# Side-chain changes in a nanobody against TsgA13

The target was TsgA13, a putative ABC transporter glucose-binding protein from Haloferax volcanii.

Target sequence: TGGDTGDTDDTEASETTASEGTTSGTTTGDVETTDGGGPSEGETVNAAWVYISEIGDLGWSWAHDQARQAVDEQYDWLETEYTEAVAPSDSERVFEQYAQGDVDVIFGTTFGYQDPMYAVAEDYPDTVFEHATGYRTRENMGRYMGRIYEPRYLAGQATGMVTENNTIGYVAAFPIPEVVRSINAMALGARSVNPEATFKVRWVNAWFDPPTAREAANALIDEGCDVIAQEQDSPAAVRAASDAGVWTSGYNAPMGQFGGENYLISPIWDWTEFYGPTLESLHEGSWEADAFWGGMETGVPMLDEWGPNVSQEVKDQVAATEEQILNDELDVWAGSAFEGESDEFLFQEMSSFVEGVEGEVPS

Starting nanobody, numbered sequentially along the chain: EVQLVESGGGLVQPGGSLRLSCAASGGIFRSGRMYWVRQAPGKGLEWVSEISTYGSLTKYADSVEGRFTISRDNAKNTLYLQMNSLRPEDTAVYYCAKGKTWWNFGSGDFDSRGQGTLVTVSS

A model of the two together, with the target as the first chain:
């Protein structure tokens, strides 16, 4: 889902500064000089992750859990746990169970957790909550998401350069702003290097449904698409494209093993670049609720490695454009109907396709 | 296909400092974790330090923790190792290395490495 904010500011979490010690360059917070100071003076942080799907999905939940594992290894003051395959309808109970226990921070990793988490956060003000993809905050509840449309644009350029039919298929999840934004960014990227490129979209109406995603990919191939992109929490569309000998770009997780000889590159997530600093701030007592909306400059949204048969010309084009994005010299939306729109609009309101995407966004 | 070139080694007295650099080219530097490893005379490779793709996570061997600092500058495709309070047992050829991916942090596995730079700590 797309993470951005109509609600801008729950920044004033009450910081408890137990170790407000000496003024000499000390870090603030409830722990004394935790970032390098005394031996084992910091408190253990107990952190829990709640995932919509199984961590072996090789998609969204997998990416979050790889980051959980990385921070677990990094910090000897951190203890982590998780609950997987939690439907939104069950999530309030799971959040409440964690908040009643020893857990200091709860990460809810899908859009459907928004109202359940928001409700529980009100009842447990001493527990910290962080919600991926949402738009609501409280003094003890932050939110986080990355501008995945930036690497989508870059992967889009690759699709535009390799297509011979000028027809690119996109296996999509739901017709919501998050997904529309990704489709549009990919199309703008492709058309920035190939004005003839067009996109055909098929909606799975699920984040995770490998049989349906595979069918959608095959249908797009049958319609003449010679490149398949996808926004799913599984590699099924990538596998289908590979089986058919069609170029493919995945999502969430590196998918080179599934795309084989026809793999291009994928927009992916490295959540360690969010979770590391966030957990350090909790340990130090400086955490504040925030609306994290990071682009490629943060390392959270990124590209994986190129597939084995991608030409140097494609790699060079994408690298040049990536440098422009990193230097804040490229507006992904420039020249489109969305040029100049606010982050709030991009996050919450985008409901129509840019030029080159066939059809209309379903209502 | 990533090519790695280390520099900054030399002769230093015990207690001294050196800063090693590793320049990367020919690949996507920011897509992978980076490592420093070393090989003392007559010994096998020893993992020294690791850094995540944008530097939020770092890890050190017990023998160097508190004395060495790993860092990276993705804009310059360069990895660094700041070595302070050097000891004779730090004498080794130091190599930088790159992992393929951002995950498996802490495993010590890597795909490629440079040719190394010699650090000698001797009075």
């Amino acid at each position: 889902t797309g993470g951005d904010t109509g609600d801008t500011d729950d920044t004033e979490a009450s910081e408890t500064t137990a170790s407000e010690g000496t003024t000499s360059g000390t870090t603030t917070g409830d722990v004394e000089t935790t970032d390098g100071g005394g031996p084992s003076e910091g408190e253990t942080v107990n952190a829990a992750w709640v995932y919509i799907s199984e961590i072996g999905d090789l998609g969204w939940s997998w990416a979050h859990d790889q980051a959980r594992q990385a921070v677990d290894e990094q910090y000897d003051w951190l203890e982590t746990e998780y609950t997987e395959a939690v439907a939104p309808s069950d999530s309030e109970r799971v959040f409440e169970q964690y908040a009643q226990g020893d857990v200091d921070v709860i990460f809810g990793t899908t859009f459907g957790y928004q109202d359940p988490m928001y409700a529980v956060a009100e009842d447990y003000p001493d527990t910290v909550f962080e919600h991926a993809t949402g738009y609501r905050t409280r003094e003890n509840m932050g939110r986080y998401m990355g501008r995945i449309y930036e690497p989508r644009y870059l992967a889009g350029q690759a699709t535009g350069m390799v297509t011979e039919n000028n027809t690119i298929g996109y296996v999509a999840a739901f017709p919501i702003p998050e997904v529309v934004r990704s489709i549009n960014a990919m199309a703008l990227g492709a058309r920035s290097v190939n004005p003839e490129a067009t996109f055909k979209v098929r909606w799975v109406n699920a984040w995770f449904d490998p049989p349906t995603a595979r069918e959608a990919a095959n249908a797009l191939i049958d319609e003449g698409c010679d490149v398949i992109a996808q926004e799913q929490d599984s590699p099924a569309a990538v596998r289908a494209a590979s089986d058919a000998g069609v170029w493919t770009s995945g999502y969430n997780a590196p998918m080179g093993q599934f795309g084989g000889e026809n793999y291009l590159i994928s927009p992916i997530w490295d959540w360690t670049e969010f979770y590391g600093p966030t957990l350090e701030s909790l340990h130090e007592g400086s955490w504040e609720a925030d609306a994290f909306w990071g682009g490629m400059e943060t390392g959270v949204p990124m590209l994986d490695e190129w597939g084995p048969n991608v030409s140097q010309e494609v790699k060079d084009q994408v690298a040049a454009t990536e440098e422009q994005i990193l230097n804040d010299e490229l507006d992904v939306w420039a020249g489109s109907a969305f040029e100049g729109e606010s982050d709030e609009f991009l996050f919450q309101e985008m409901s129509s396709f840019v030029e080159g995407v066939e059809g209309e966004v379903p209502s | 296909e990533v090519q790695l070139v280390e520099s900054g080694g030399g002769l230093v007295q015990p207690g001294g400092s050196l800063r090693l650099s590793c320049a990367a080219s020919g690949g996507i530097f920011r897509s992978g974790r980076m490592y420093w490893v070393r090989q003392a005379p007559g010994k096998g490779l020893e993992w020294v330090s690791e850094i995540s793709t944008y530097g939020s996570l770092t890890k050190y061997a017990d023998s160097v923790e508190g004395r060495f600092t790993i860092s990276r500058d993705n804009a310059k495709n360069t990895l660094y190792l700041q070595m302070n309070s050097l000891r004779p047992e730090d004498t080794a050829v130091y190599y930088c290395a790159k992992g393929k991916t951002w995950w498996n942090f802490g495993s010590g596995d890597f795909d490629s490495r440079g040719q190394g730079t010699l650090v000698t700590v001797s009075s």

All structures and binding effects described here were predicted by computation, and none was measured.

Trial 1. Thr53→Arg changed a CDR2 residue of the binder that hydrogen-bonded to target Asp270 and Glu273. Predicted affinity stayed about level, and the starting design remained the running best. Arg53 formed a salt bridge with target Asp270, hydrogen-bonded to the Gly299 backbone and lay against Met302, while its own backbone bonded to Glu273. The pose shifted, and binder Ser31 and Lys98 lost their bonds to target Glu305, so gains and losses may have cancelled.

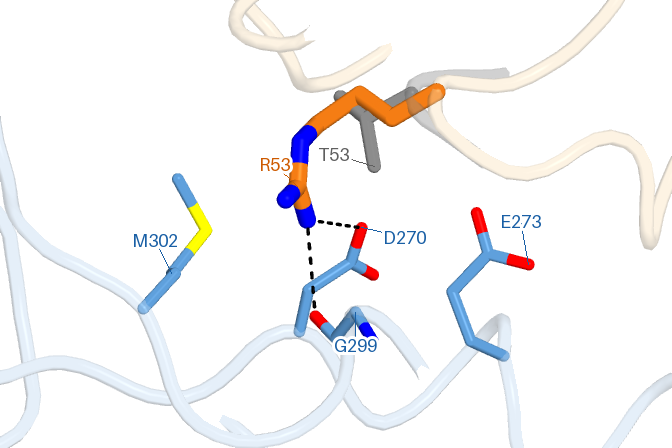
Thr53→Arg, with the old side chain in gray, the new one in orange and target Asp270, Glu273, Gly299 and Met302 in blue. Here and below, any dashes link polar atoms that lie close in one sampled model; some don't hold up in repeat predictions, and the text doesn't count them.

Trial 2. Gly27→Trp put a large ring at a CDR1 position that had no lasting contact with the target. Predicted affinity fell, and the change was dropped. Trp27 only grazed target Glu305, and the salt bridge from binder Lys98 to that glutamate disappeared. Binder Trp102 gained contact with target Trp62 and Ile268 but let go of Thr272 and the Trp269 backbone. The indole may have disturbed existing interactions while adding little of its own.

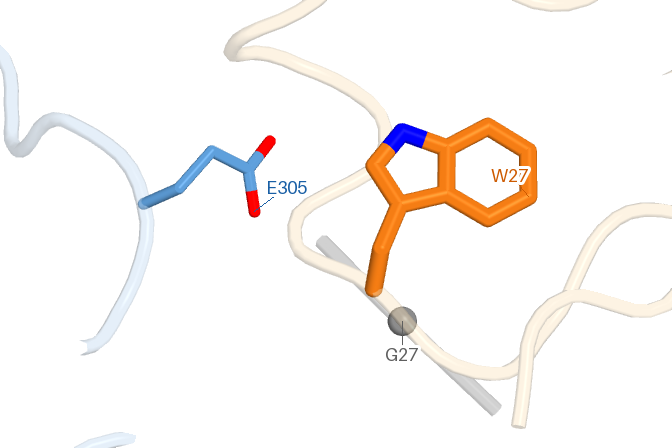
Gly27→Trp beside target Glu305.

Trial 3. Gly27→Asp replaced the same noncontacting glycine with a short acid. There was no appreciable difference in predicted affinity, so the running best stood. Asp27 rested against target Lys315 and formed a salt bridge with it. However, binder Asp111 came close to the like-charged target Glu305, and binder Ser31 and Trp102 each lost a hydrogen bond, which plausibly offset the new charge pair.

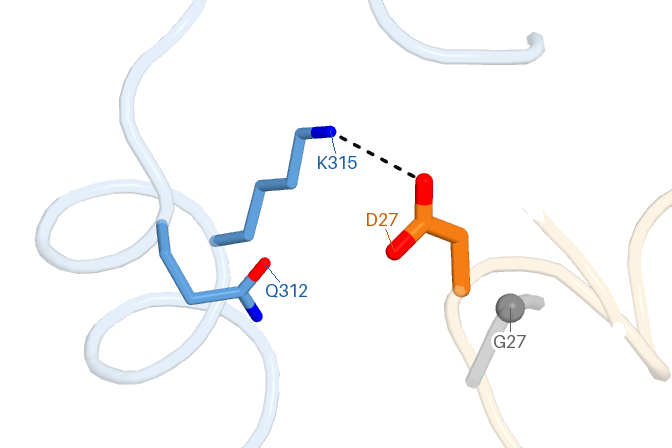
Gly27→Asp with target Gln312 and Lys315.

Trial 4. Gly27→Phe introduced a nonpolar ring, again in place of a glycine with no stable target partner. Predicted affinity rose slightly, and this variant became the running best. Phe27 did not engage the target either. Binder Ser31 switched its hydrogen bond from target Glu305 to the Leu303 backbone, and binder Trp102 lost its hold on target Trp269 and Thr272. An effect on the shape of CDR1 was possible, but the contacts did not explain why phenylalanine helped where tryptophan hurt.

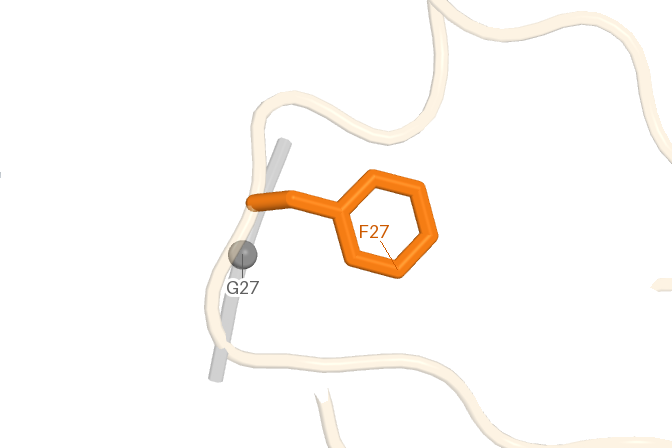
Gly27→Phe, with no target residue near enough to be drawn.

Trial 5. Phe105→Met altered a CDR3 residue that brushed target Ala70, Glu73 and Gln74. The change left predicted affinity about where it had been and was not kept. Met105 made only faint contact with target Ala70 and Glu73. One loosely placed hydrophobic group had apparently replaced another along this target helix.

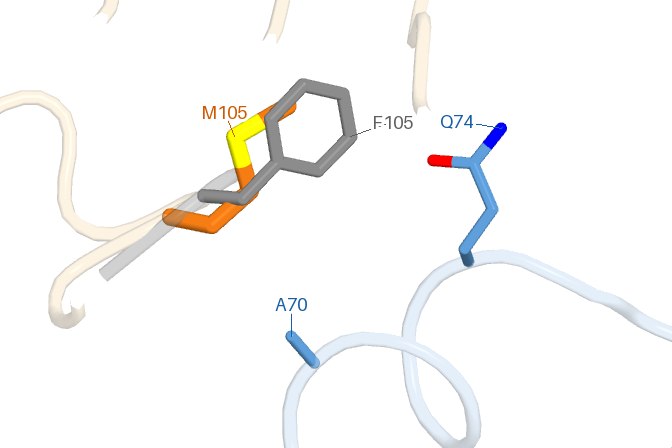
Phe105→Met near target Ala70 and Gln74.

Trial 6. Lys100→Asn removed a positive charge from a CDR3 position in marginal contact with target Glu305. Predicted affinity held roughly steady, and the running best kept its lysine. Asn100 touched the glutamate just as lightly. The lysine had formed no salt bridge there, which probably made its charge dispensable.

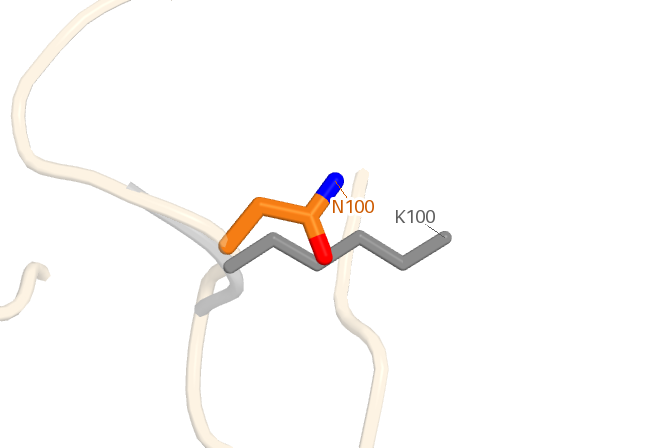
Lys100→Asn, with no target residue within drawing range.

Trial 7. Phe105→Tyr added a hydroxyl to the ring that skimmed target Ala70, Glu73 and Gln74. Again predicted affinity was essentially unchanged, and the change was not carried forward. Tyr105 settled against target Ala70 and Glu73 and hydrogen-bonded to Gln74. A surface hydrogen bond competes with water, so this one may have offered little net benefit.

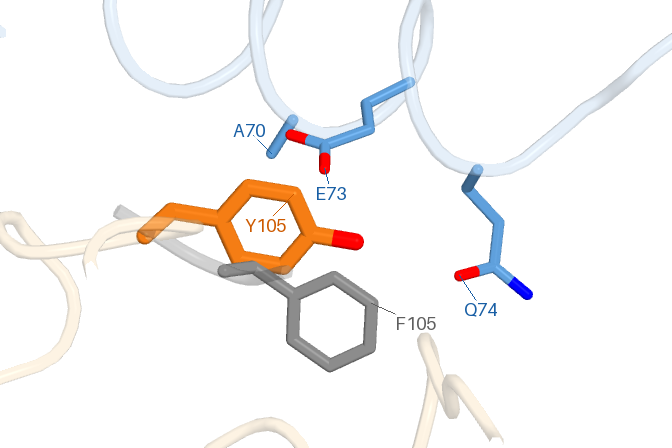
Phe105→Tyr with target Ala70, Glu73 and Gln74.

Trial 8. Phe105→Trp enlarged the same ring, which lay only loosely beside target Ala70, Glu73 and Gln74. Predicted affinity rose, and Trp105 joined Phe27 in the running best. The indole packed against all of these helix residues and hydrogen-bonded to Gln74, although binder Trp102 lost contact with target Met302. Tyrosine had also bonded to Gln74 without a gain, so the likelier cause was the broader ring covering more of the helix.

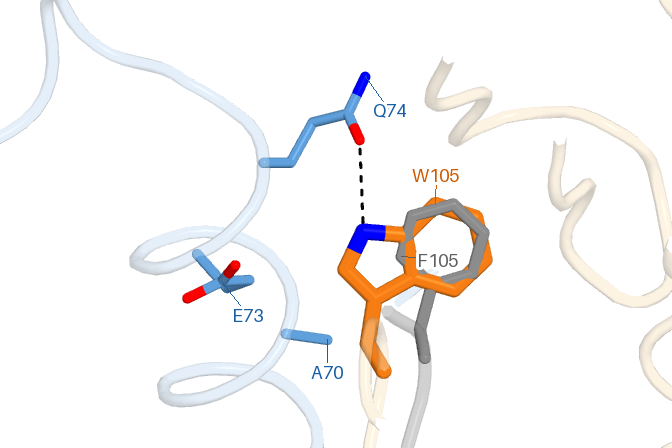
Phe105→Trp with target Ala70, Glu73 and Gln74.

Trial 9. Trp103→Asn/Trp105→Ser exchanged two CDR3 rings for small polar groups. Trp103 had rested on target Trp62, Gln66 and Pro254, and Trp105 on target Ala70, Glu73 and Gln74. The pair brought a fall in predicted affinity and was discarded. Neither new residue kept a stable contact with the target. Lost aromatic packing was the probable cause, though the cost could not be divided between the positions.

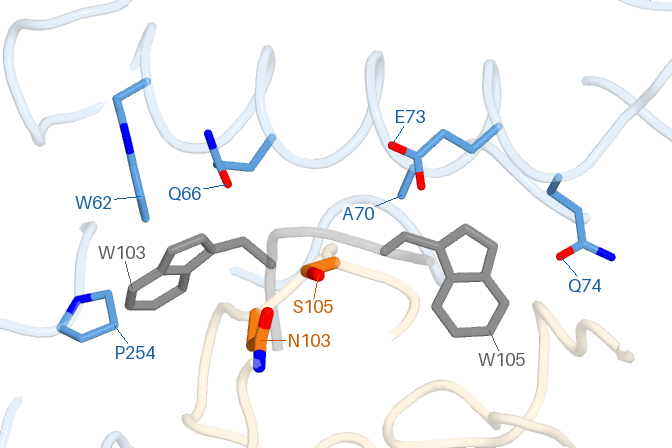
Trp103→Asn/Trp105→Ser with target Trp62, Gln66, Ala70, Glu73, Gln74 and Pro254.

Trial 10. Ser31→Lys/Trp103→His changed a CDR1 serine that hydrogen-bonded to the backbone of target Leu303, along with the ring that lay on target Trp62, Gln66 and Pro254. Predicted affinity fell sharply, leaving the running best in place. The complex could not be modelled reliably, so no new contacts could be read. A long lysine might have fitted poorly where serine approached the target backbone, and histidine offers less nonpolar surface than tryptophan, but both explanations remained conjecture.

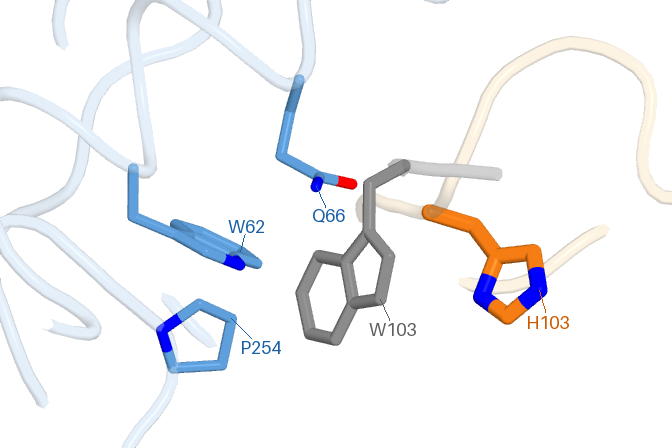
Trp103→His, one change of the pair, with target Trp62, Gln66 and Pro254.

Trial 11. Trp103→Ser/Trp105→Asn again replaced the ring on target Trp62, Gln66 and Pro254 and the ring on target Ala70, Glu73 and Gln74. A large fall in predicted affinity followed, and both changes were dropped. Ser103 had no persistent partner, and Asn105 scarcely reached target Glu73. Binder Ser31 also lost its bond to target Leu303, and binder Ser56 lost its backbone bond to target Glu273 and its contact with Pro277. This loosening of the other loops might explain why the fall exceeded that in trial 9.

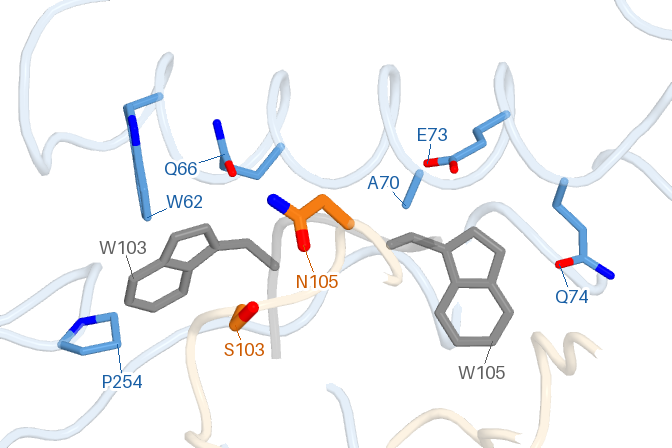
Trp103→Ser/Trp105→Asn with target Trp62, Gln66, Ala70, Glu73, Gln74 and Pro254.

Trial 12. Gly32→Tyr/Trp103→Tyr replaced a CDR1 glycine that had no regular target contact and the tryptophan on target Trp62, Gln66 and Pro254. Predicted affinity rose, and both tyrosines entered the running best. Tyr32 lay against target Glu305 and hydrogen-bonded to it. Binder Ile28 added packing and a backbone hydrogen bond to the same glutamate, while binder Lys98 lost its salt bridge there. Tyr103 retained target Trp62 and Gln66 but not Pro254. A closer CDR1 fit, with a ring still present at 103, was a plausible reason, but neither change was tested alone.

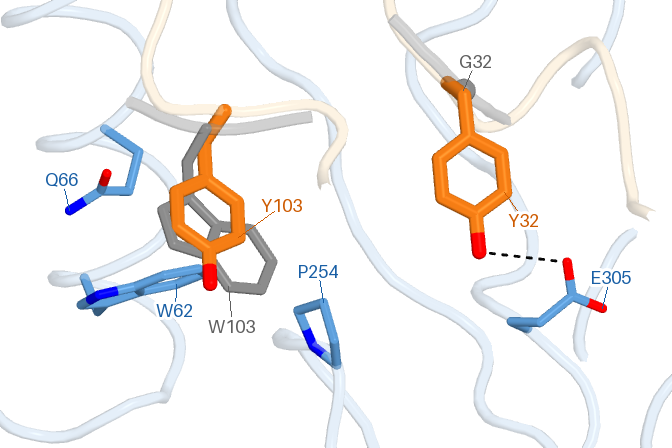
Gly32→Tyr/Trp103→Tyr with target Trp62, Gln66, Pro254 and Glu305.

Trial 13. Tyr32→Arg put a positive charge in place of the ring that touched and hydrogen-bonded to target Glu305. Predicted affinity hardly moved, and the tyrosine was retained. Arg32 formed a salt bridge with the neighboring target Asp304 instead, and binder Ser31 lost its bond to the target Leu303 backbone. The two ways of engaging this acidic loop appeared roughly equivalent.

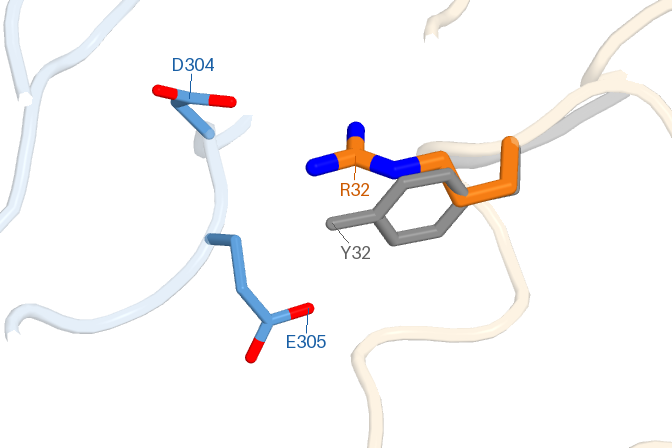
Tyr32→Arg beside target Asp304 and Glu305.

Trial 14. Ile28→Lys changed a CDR1 residue that sat against target Glu305 and Trp306 and bonded to Glu305 through its backbone. Predicted affinity fell, so the isoleucine stayed. Lys28 gave up those contacts for a salt bridge with target Glu322. Binder Tyr32 also stopped packing against target Glu305, and binder Ser31 lost its bond to target Leu303. The new charge pair apparently could not repay the loss of a close fit along this loop.

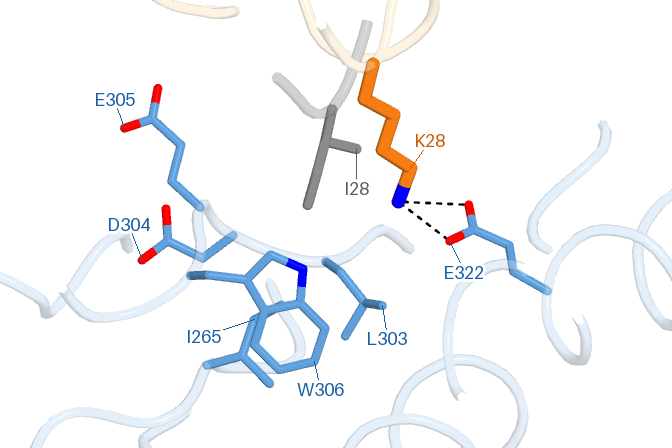
Ile28→Lys with target Ile265, Leu303, Asp304, Glu305, Trp306 and Glu322.

The best design overall was that of trial 12, carrying Gly27→Phe/Gly32→Tyr/Trp103→Tyr/Phe105→Trp. Its predicted affinity was far above that of the start, and its interface was modelled with confidence.

Final sequence: EVQLVESGGGLVQPGGSLRLSCAASGFIFRSYRMYWVRQAPGKGLEWVSEISTYGSLTKYADSVEGRFTISRDNAKNTLYLQMNSLRPEDTAVYYCAKGKTWYNWGSGDFDSRGQGTLVTVSS

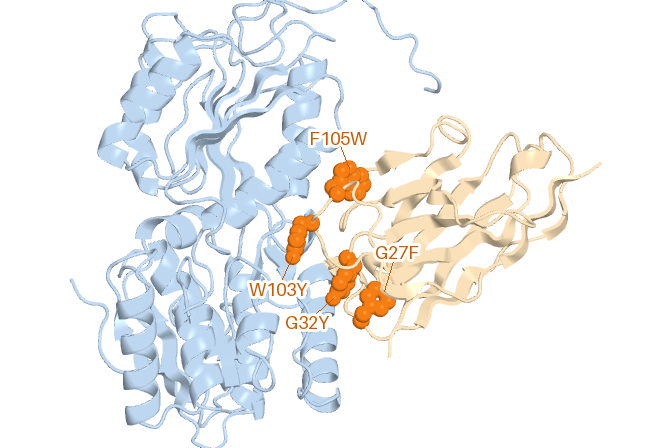
The whole final complex, with the target in pale blue, the binder in pale orange and the side chains that differ from the start as orange spheres.

Against TsgA13, the predictions favored an aromatic CDR3 along the helical surface from target Trp62 to Gln74. Tryptophan did best at binder position 105, ahead of phenylalanine, tyrosine and methionine. At binder position 103, tryptophan or tyrosine covered target Trp62 and Gln66, with binder Trp102 alongside.

In CDR1, they favored hydrophobic Ile28 against target Trp306, and tyrosine or arginine at position 32 facing target Glu305 or Asp304. Binder Phe27 gave a slight, apparently indirect benefit. In the best design, binder Ser31 bonded to the target Leu303 backbone and binder Arg30 paired with target Glu322.

CDR2 was little tested but supplied much of the modelled interface. Its Ser52, Thr53, Tyr54 and Ser56 surrounded target Glu273 with hydrogen bonds, its Leu57 lay against target Ala70, Gln74, Tyr75 and Thr272, and its Lys59 paired with target Glu73.

The predictions disfavored small polar residues at binder positions 103 and 105 together, the Lys31/His103 combination, tryptophan at 27 and lysine at 28. Although the site was acidic, no substituted residue that formed a new salt bridge raised predicted affinity, whereas the clearest gains accompanied closer packing.